How does a small protein hold on to a surface where greasy side chains lie among arginines and lysines? It must cover the nonpolar groups, satisfy exposed backbone and accommodate positive charge, all at once. That is the problem at this site on an HNH endonuclease signature motif containing protein from Sphingobium herbicidovorans. Every structure and every effect on binding described here comes from computation, and none has been measured.

The target sequence: MPNPLRTLRFQRLPHPAMRQPCIIPINIAPTKQGYVQLKRRDDEGRGKTENLHRIVYRSRKGPIPPGWEVDHICNRRACCNAEHLRCLQRLDHLRVTNRQRNAGRLEEARCYWEAHRHSRHVTGAEMGERFGASQTTGNRWIRIWKAEGCDSL

The starting binder, 63 residues long: QKEKEDRIIVEFKDDADNSAKAVRTRKDGYTVEINTADGSERFDASFKEALSIFLEFLENLDQ

This is the structural model for those sequences.
């Protein structure tokens, strides 16, 4: 009953900001940070834990240089679509992650609003509650996005 | 192959009869099976190759 790779089932999950859907494992719990990890055995039988997206990147894109990290363009840390992965130098990754943390809420909120606004009325209160902001902030987001038009990229 | 230890490492199935799976069939080898309306394909591969074939299939389904 050792720690071999488990059977992983995947789903394809549309992402409003990406051309291709995310590819998400559905029967393995991610870490608290949202990464999916696999336990593998080395040649000496010892268990090694590795983030799945790094395995995917090496398999689909190539080697990861020392001092570089693999980042999720889609901001879904469990995603295994190689087109949603990029390799960043560690210092650049920290800067991108900090900006993405502050802007990630806003970008996620915009993606949610654009995905649903044609099928139902999405209010500023709903946006604020869902994304951890006030109703006033949610109203401001929607006002700005409407002024930018639905074709803004 | 007598495989209680033939674990499906990865699998996918949708409502349009597309499916893929990779199963460990040997100590160091995997078999990937891909099924679509156009037929079935099977590949013997290492783990990394099997994962790549599987993910490439899922990535390109809408193409």
């Amino acid at each position: 009953m050792p720690n071999p790779l488990r059977t992983l089932r995947f789903q394809r999950l549309p992402h409003p900001a990406m051309r291709q859907p995310c590819i998400i494992p559905i029967n393995i719990a991610p870490t608290k940070q949202g990464y999916v990890q696999l336990k593998r055995r080395d040649d000496e039988g010892r268990g090694k834990t590795e983030n799945l997206h790094r395995i995917v990147y090496r398999s689909r894109k190539g080697p990861i240089p020392p001092g570089w990290e693999v980042d999720h363009i889609c901001n879904r840390r469990a995603c295994c679509n190689a087109e949603h992965l990029r390799c960043l130098q560690r210092l650049d990754h920290l800067r991108v992650t900090n900006r993405q943390r502050n802007a990630g809420r806003l970008e996620e909120a915009r993606c949610y609003w654009e995905a649903h606004r044609h099928s139902r009325h999405v209010t500023g209160a709903e946006m604020g509650e869902r994304f951890g902001a006030s109703q006033t902030t949610g109203n401001r987001w929607i006002r700005i996005w409407k002024a930018e038009g639905c074709d803004s990229l | 192959q007598k495989e209680k230890e033939d674990r499906i490492i990865v699998e996918f199935k949708d409502d349009a009869d597309n499916s893929a799976k990779a199963v460990r069939t040997r100590k160091d080898g995997y078999t990937v099976e891909i099924n679509t309306a156009d037929g079935s394909e099977r590949f013997d591969a290492s783990f990394k190759e099997a994962l790549s074939i599987f993910l490439e299939f899922l990535e390109n389904l809408d193409q």

The binder lays a strand alongside the target's L8 and F10, and a helix across the target's I23, V56 and R60. Each design is compared with the reference, the best so far, which at first is the starting binder. Changes always refer to binder positions.

What does I9→A/F12→Y do to the binder's strand? Computed binding goes up, and this design becomes the reference. I9 leans on the target's L5 and shares a backbone hydrogen bond with its L8. A9 keeps that bond, adds another to the target's R6 and touches T7, while Y12 rests against the target's R12 as F12 did. A smaller side chain may let the backbones pair further, but neither change is tested alone.

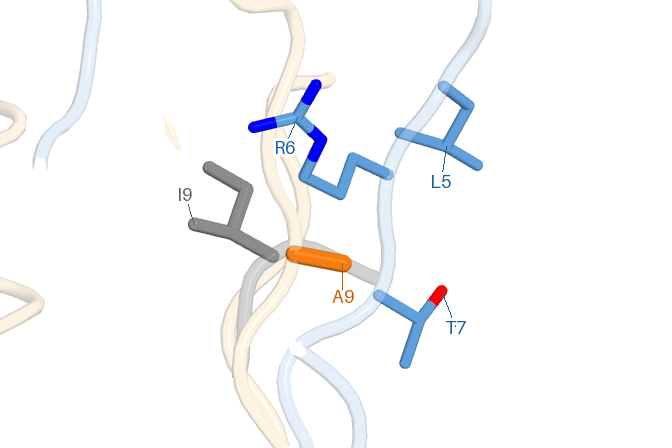
I9→A beside the target's L5, R6 and T7, with the old side chain gray, the new one orange and target residues blue. The close-ups each come from a single predicted structure, whose polar contacts are dashed; the text counts only contacts that most of the models share.

How does E56→D, a shorter acid in the helix, fare? Computed binding goes down. E56 lies against the target's R60, whereas D56 forms a salt bridge with it. Elsewhere, the binder's R7 loses a backbone hydrogen bond to the target's R6. The contacts do not clearly explain the drop, but a new salt bridge is evidently no guarantee of improvement.

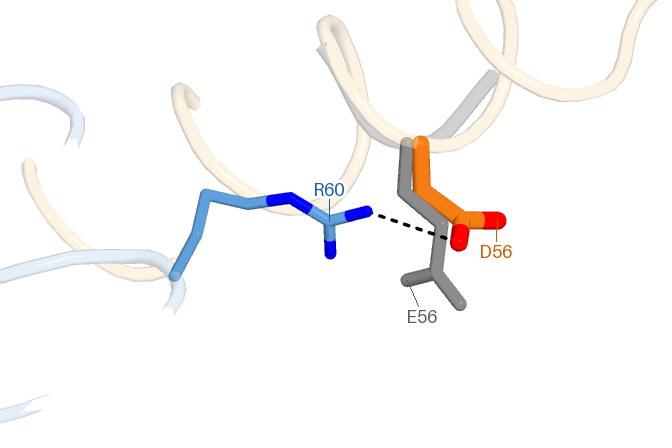
E56→D beside the target's R60.

What follows from F54→V/L61→N? Computed binding falls sharply, and the binder cannot be placed reliably. In the reference, F54 in the helix meets the target's F10, and L61 in the following loop lies along the target's R12. Valine has less reach and asparagine is polar, so either could remove useful nonpolar contact.

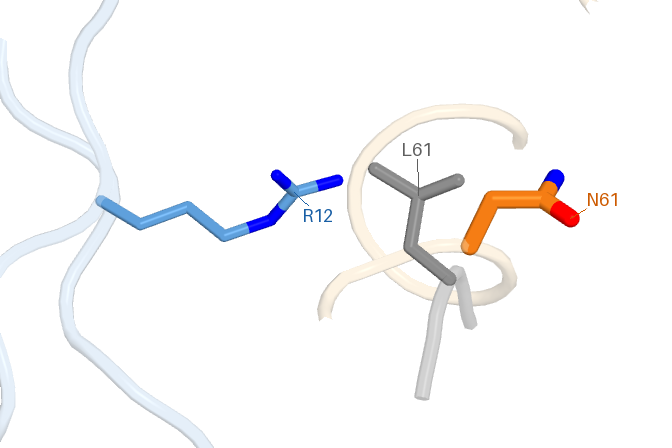
L61→N beside the target's R12.

And E59→D/L61→M? Again computed binding goes far down, leaving no trustworthy arrangement to inspect. In the reference, the helix residue E59 touches the target's I23 and N81, forms a salt bridge with R60 and hydrogen bonds to the backbone of A82. Aspartate may be too short to span these partners, though replacing the leucine beside the target's R12 could also be responsible.

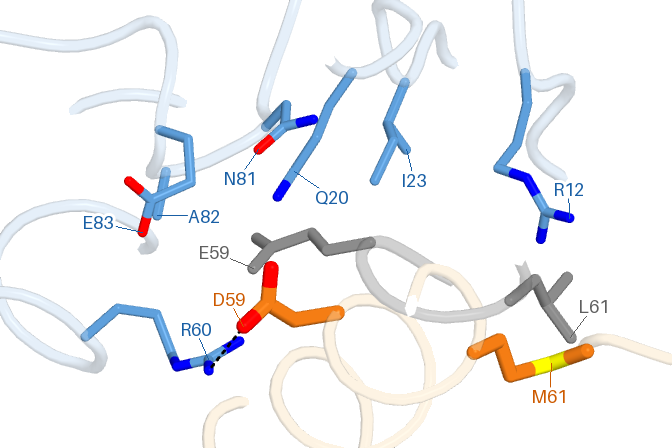
E59→D/L61→M with the target's R12, Q20, I23, R60, N81, A82 and E83.

What happens with D6→A, in the loop before the strand? Computed binding drops steeply. D6 touches the target's K39 and hydrogen bonds to its backbone. A6 makes no consistent contact, and the binder shifts position. A polar side chain here may help set the loop's shape, so the cause need not be that particular bond.

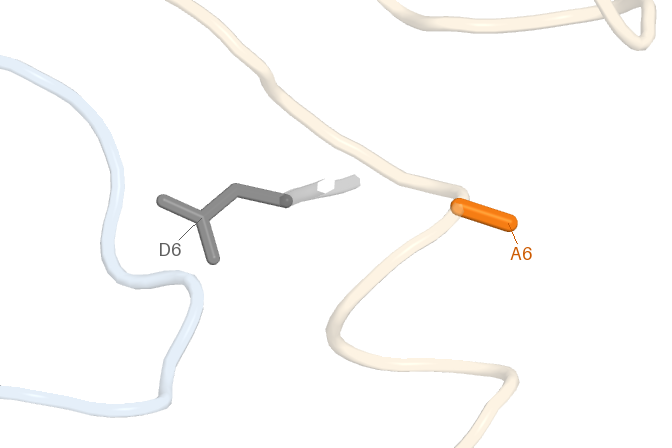
D6→A, with the old binder overlaid on the new pose and no target residue near enough to draw.

How does the binder respond to I8→Q/L58→Q? Computed binding goes down by a large margin, and its placement becomes uncertain. In the reference, I8 in the loop contacts the target's L38, while L58 in the helix touches the target's I23 and hydrogen bonds through its backbone to R12. Polar amides probably suit these greasy neighbors poorly, although the two effects cannot be separated.

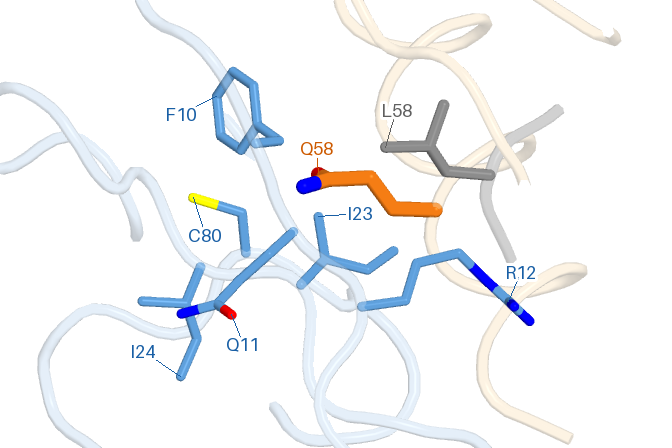
L58→Q overlaid on the earlier design's pose, near the target's F10, R12, I23 and C80.

What about D6→T? Computed binding holds about level, and the reference stays. T6 gives up the aspartate's contacts with the target's K39 and sits against R40 instead. Neither the negative charge nor that hydrogen bond appears essential. Since alanine fares so much worse, a small polar side chain may be what this position needs.

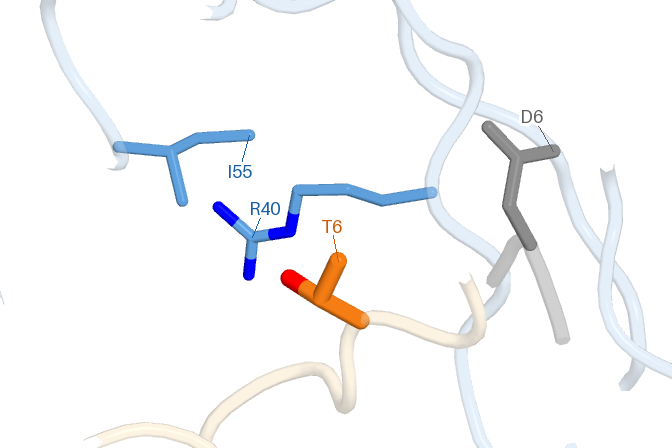
D6→T near the target's R40 and I55, with the old binder overlaid on the new pose.

What does K4→Y bring to the same loop? Computed binding rises, giving a new reference. K4 only grazes the target's N3 and R40, but Y4 settles against its K39, R41 and G47. The binder's K2 also gains contact with the target's Q37 and T49. An uncharged ring plausibly suits this basic patch, because it can lie along lysine and arginine side chains without repelling them.

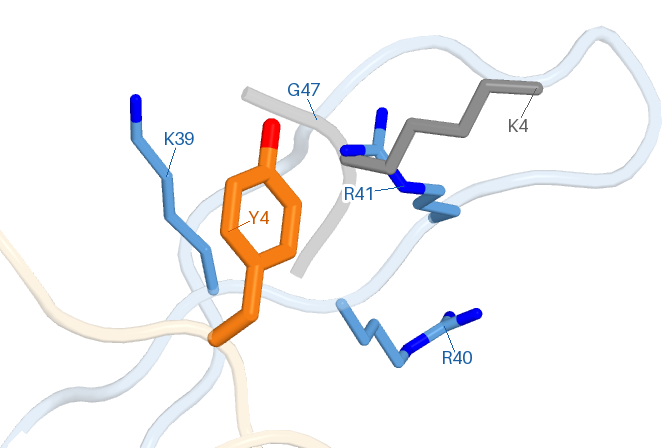
K4→Y with the target's K39, R40, R41 and G47, the old binder overlaid on the new pose.

Where does K2→M/L55→F lead? Computed binding is essentially unchanged, so neither change is kept. M2 trades the lysine's contacts with the target's Q37, L38 and T49 for one with K39. In the helix, L55 touches the target's V56 and R60, and F55 additionally reaches F10, I23 and C80. Meanwhile, the binder's helix loses contacts with the target's I55 and S59.

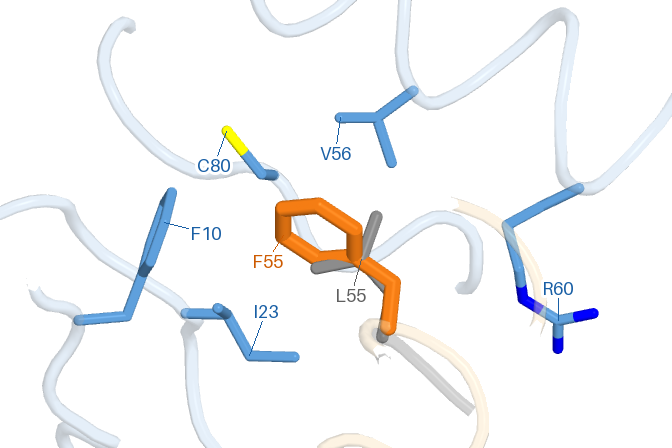
L55→F among the target's F10, I23, V56, R60 and C80.

What does L55→F do by itself? Computed binding again stays about the same, and the reference stands. The ring reaches the same wider set of target residues, while contacts in the binder's early loop rearrange. Touching more of this nonpolar patch is not enough on its own.

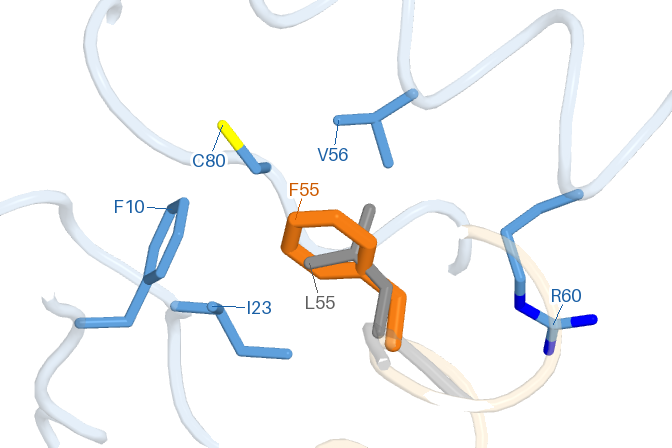
L55→F as a single change, with the target's F10, I23, V56, R60 and C80.

How about E3→L/F54→I? This time computed binding goes down. In the loop, L3 keeps the glutamate's contact with the target's R6 and its backbone bond to K39, exchanging L5 for I28 and L38. In the helix, I54 loses the phenylalanine's contact with the target's F10 and finds no lasting replacement. That loss is a plausible cause, but position 54 is never changed alone.

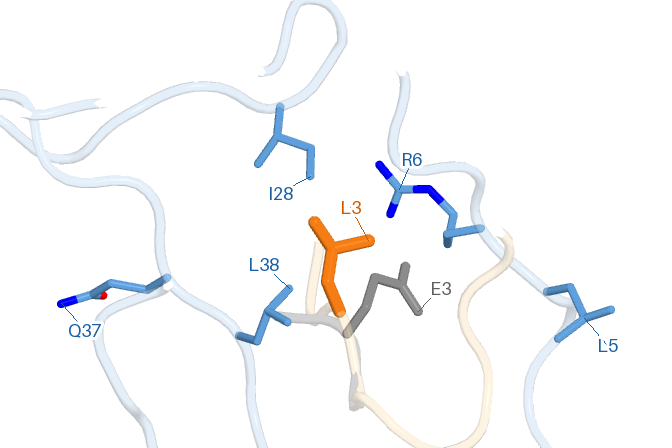
E3→L near the target's L5, R6, I28, Q37 and L38.

What is the effect of K2→L/E11→Q? Computed binding hardly moves, and the design is set aside. L2 still meets the target's Q37 and T49, with K39 replacing L38. Q11 loses the glutamate's contacts with the target's T7 and R9 but keeps its backbone bonds to L8 and F10. This suggests that strand pairing matters more here than charge.

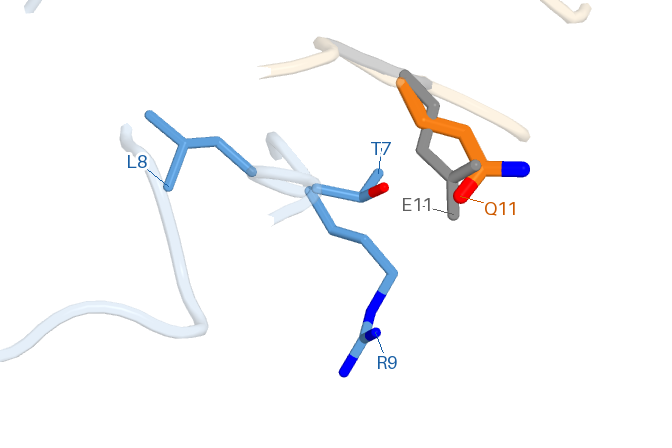
E11→Q beside the target's T7, L8 and R9.

What comes of R7→H, in the loop leading into the strand? Computed binding declines. Both residues touch the target's L5 and share a backbone hydrogen bond with it, so the local contacts offer no explanation. The binder's K2 and E3 lose contacts with the target, which may reflect a disturbed loop.

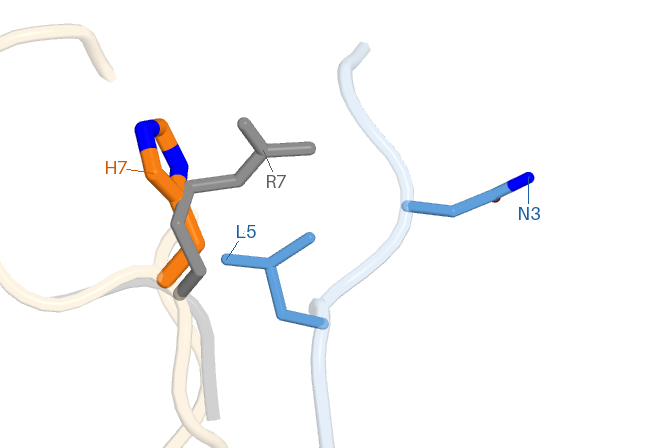
R7→H near the target's N3 and L5.

How does V10→L/L55→F compare? Computed binding goes up, and both changes enter the reference. In the strand, L10 contacts the target's F10, as V10 did. From the helix, F55 again adds the target's F10, I23 and C80 to V56 and R60. Since L55→F alone makes little difference, the gain seems to need the leucine, by itself or together with the ring. The two may enclose the target's F10 more snugly.

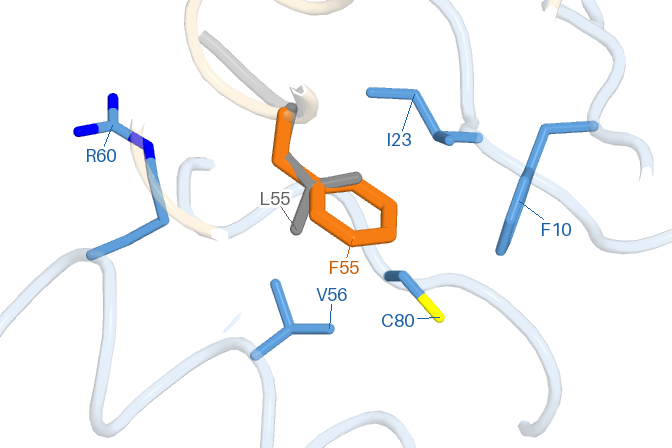
L55→F in the design that also carries V10→L, with the target's F10, I23, V56, R60 and C80.

What do the loop changes E5→Y/I8→L produce? Computed binding is lower. E5 forms a salt bridge with the target's R40, shares a backbone bond with K39 and touches L38 and I55. Y5 stays against R40 and I55 and hydrogen bonds to the target's R40 and E50, but loses the rest. The new leucine still meets the target's L8 but swaps L38 for R6. Either change could weaken the hold around the target's L38.

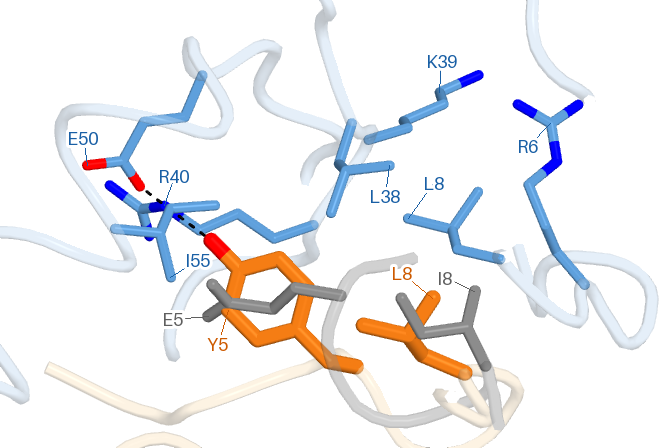
E5→Y/I8→L with the target's R6, L8, L38, K39, R40, E50 and I55.

And K2→D/R7→N, in the same stretch? Computed binding remains about even, so the reference is retained. D2 lets go of the target's Q37 and T49. N7 keeps the backbone bond to the target's L5, adds one to R6 and touches P4. Neighboring binder residues both gain and lose contacts, perhaps balancing out.

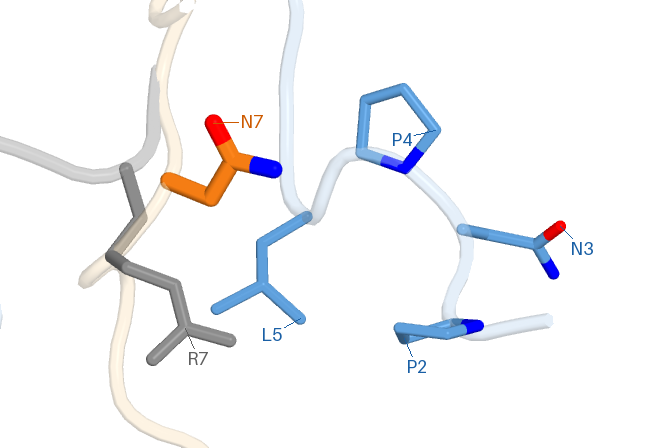
R7→N near the target's P2, N3, P4 and L5.

The best design overall carries K4→Y/I9→A/V10→L/F12→Y/L55→F. Its computed binding is far above that of the start, and its interface is predicted with confidence.

Its sequence: QKEYEDRIALEYKDDADNSAKAVRTRKDGYTVEINTADGSERFDASFKEALSIFFEFLENLDQ

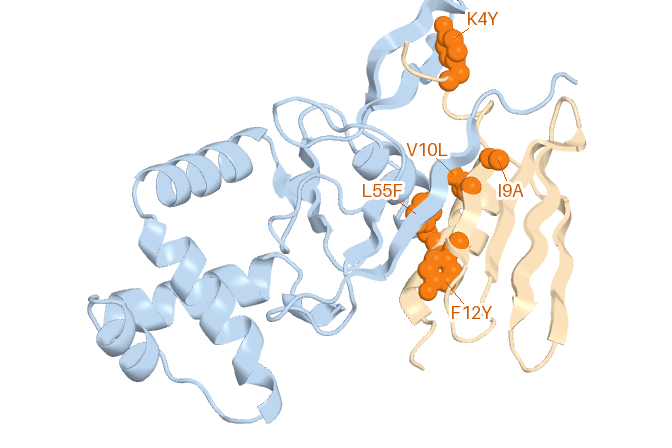
The whole final complex, with the target pale blue, the binder pale orange and side chains that differ from the start as orange spheres.

The predictions favor a binder whose backbone pairs with the target from L5 to F10, with alanine at binder position 9 and tyrosine at 12, a combination tested only together. Around the target's F10 and I23, they favor large nonpolar side chains: the binder's L10 with F55, alongside F54 and L58. The target's basic stretch from K39 to R41 is best met by tyrosine at binder position 4, supported by a small polar residue at 6, with E5 and I8 retained. The best design also keeps long acids at 56 and 59 by the target's R60, and leucine at 61 against its R12. Binder positions 2 and 11 appear more forgiving.

On their own, alanine at binder position 6, histidine at 7 and aspartate at 56 each lower computed binding and are best avoided. Shrinking F54, shortening E59, replacing L61 and making I8 or L58 polar also look risky, though that evidence comes only from paired changes.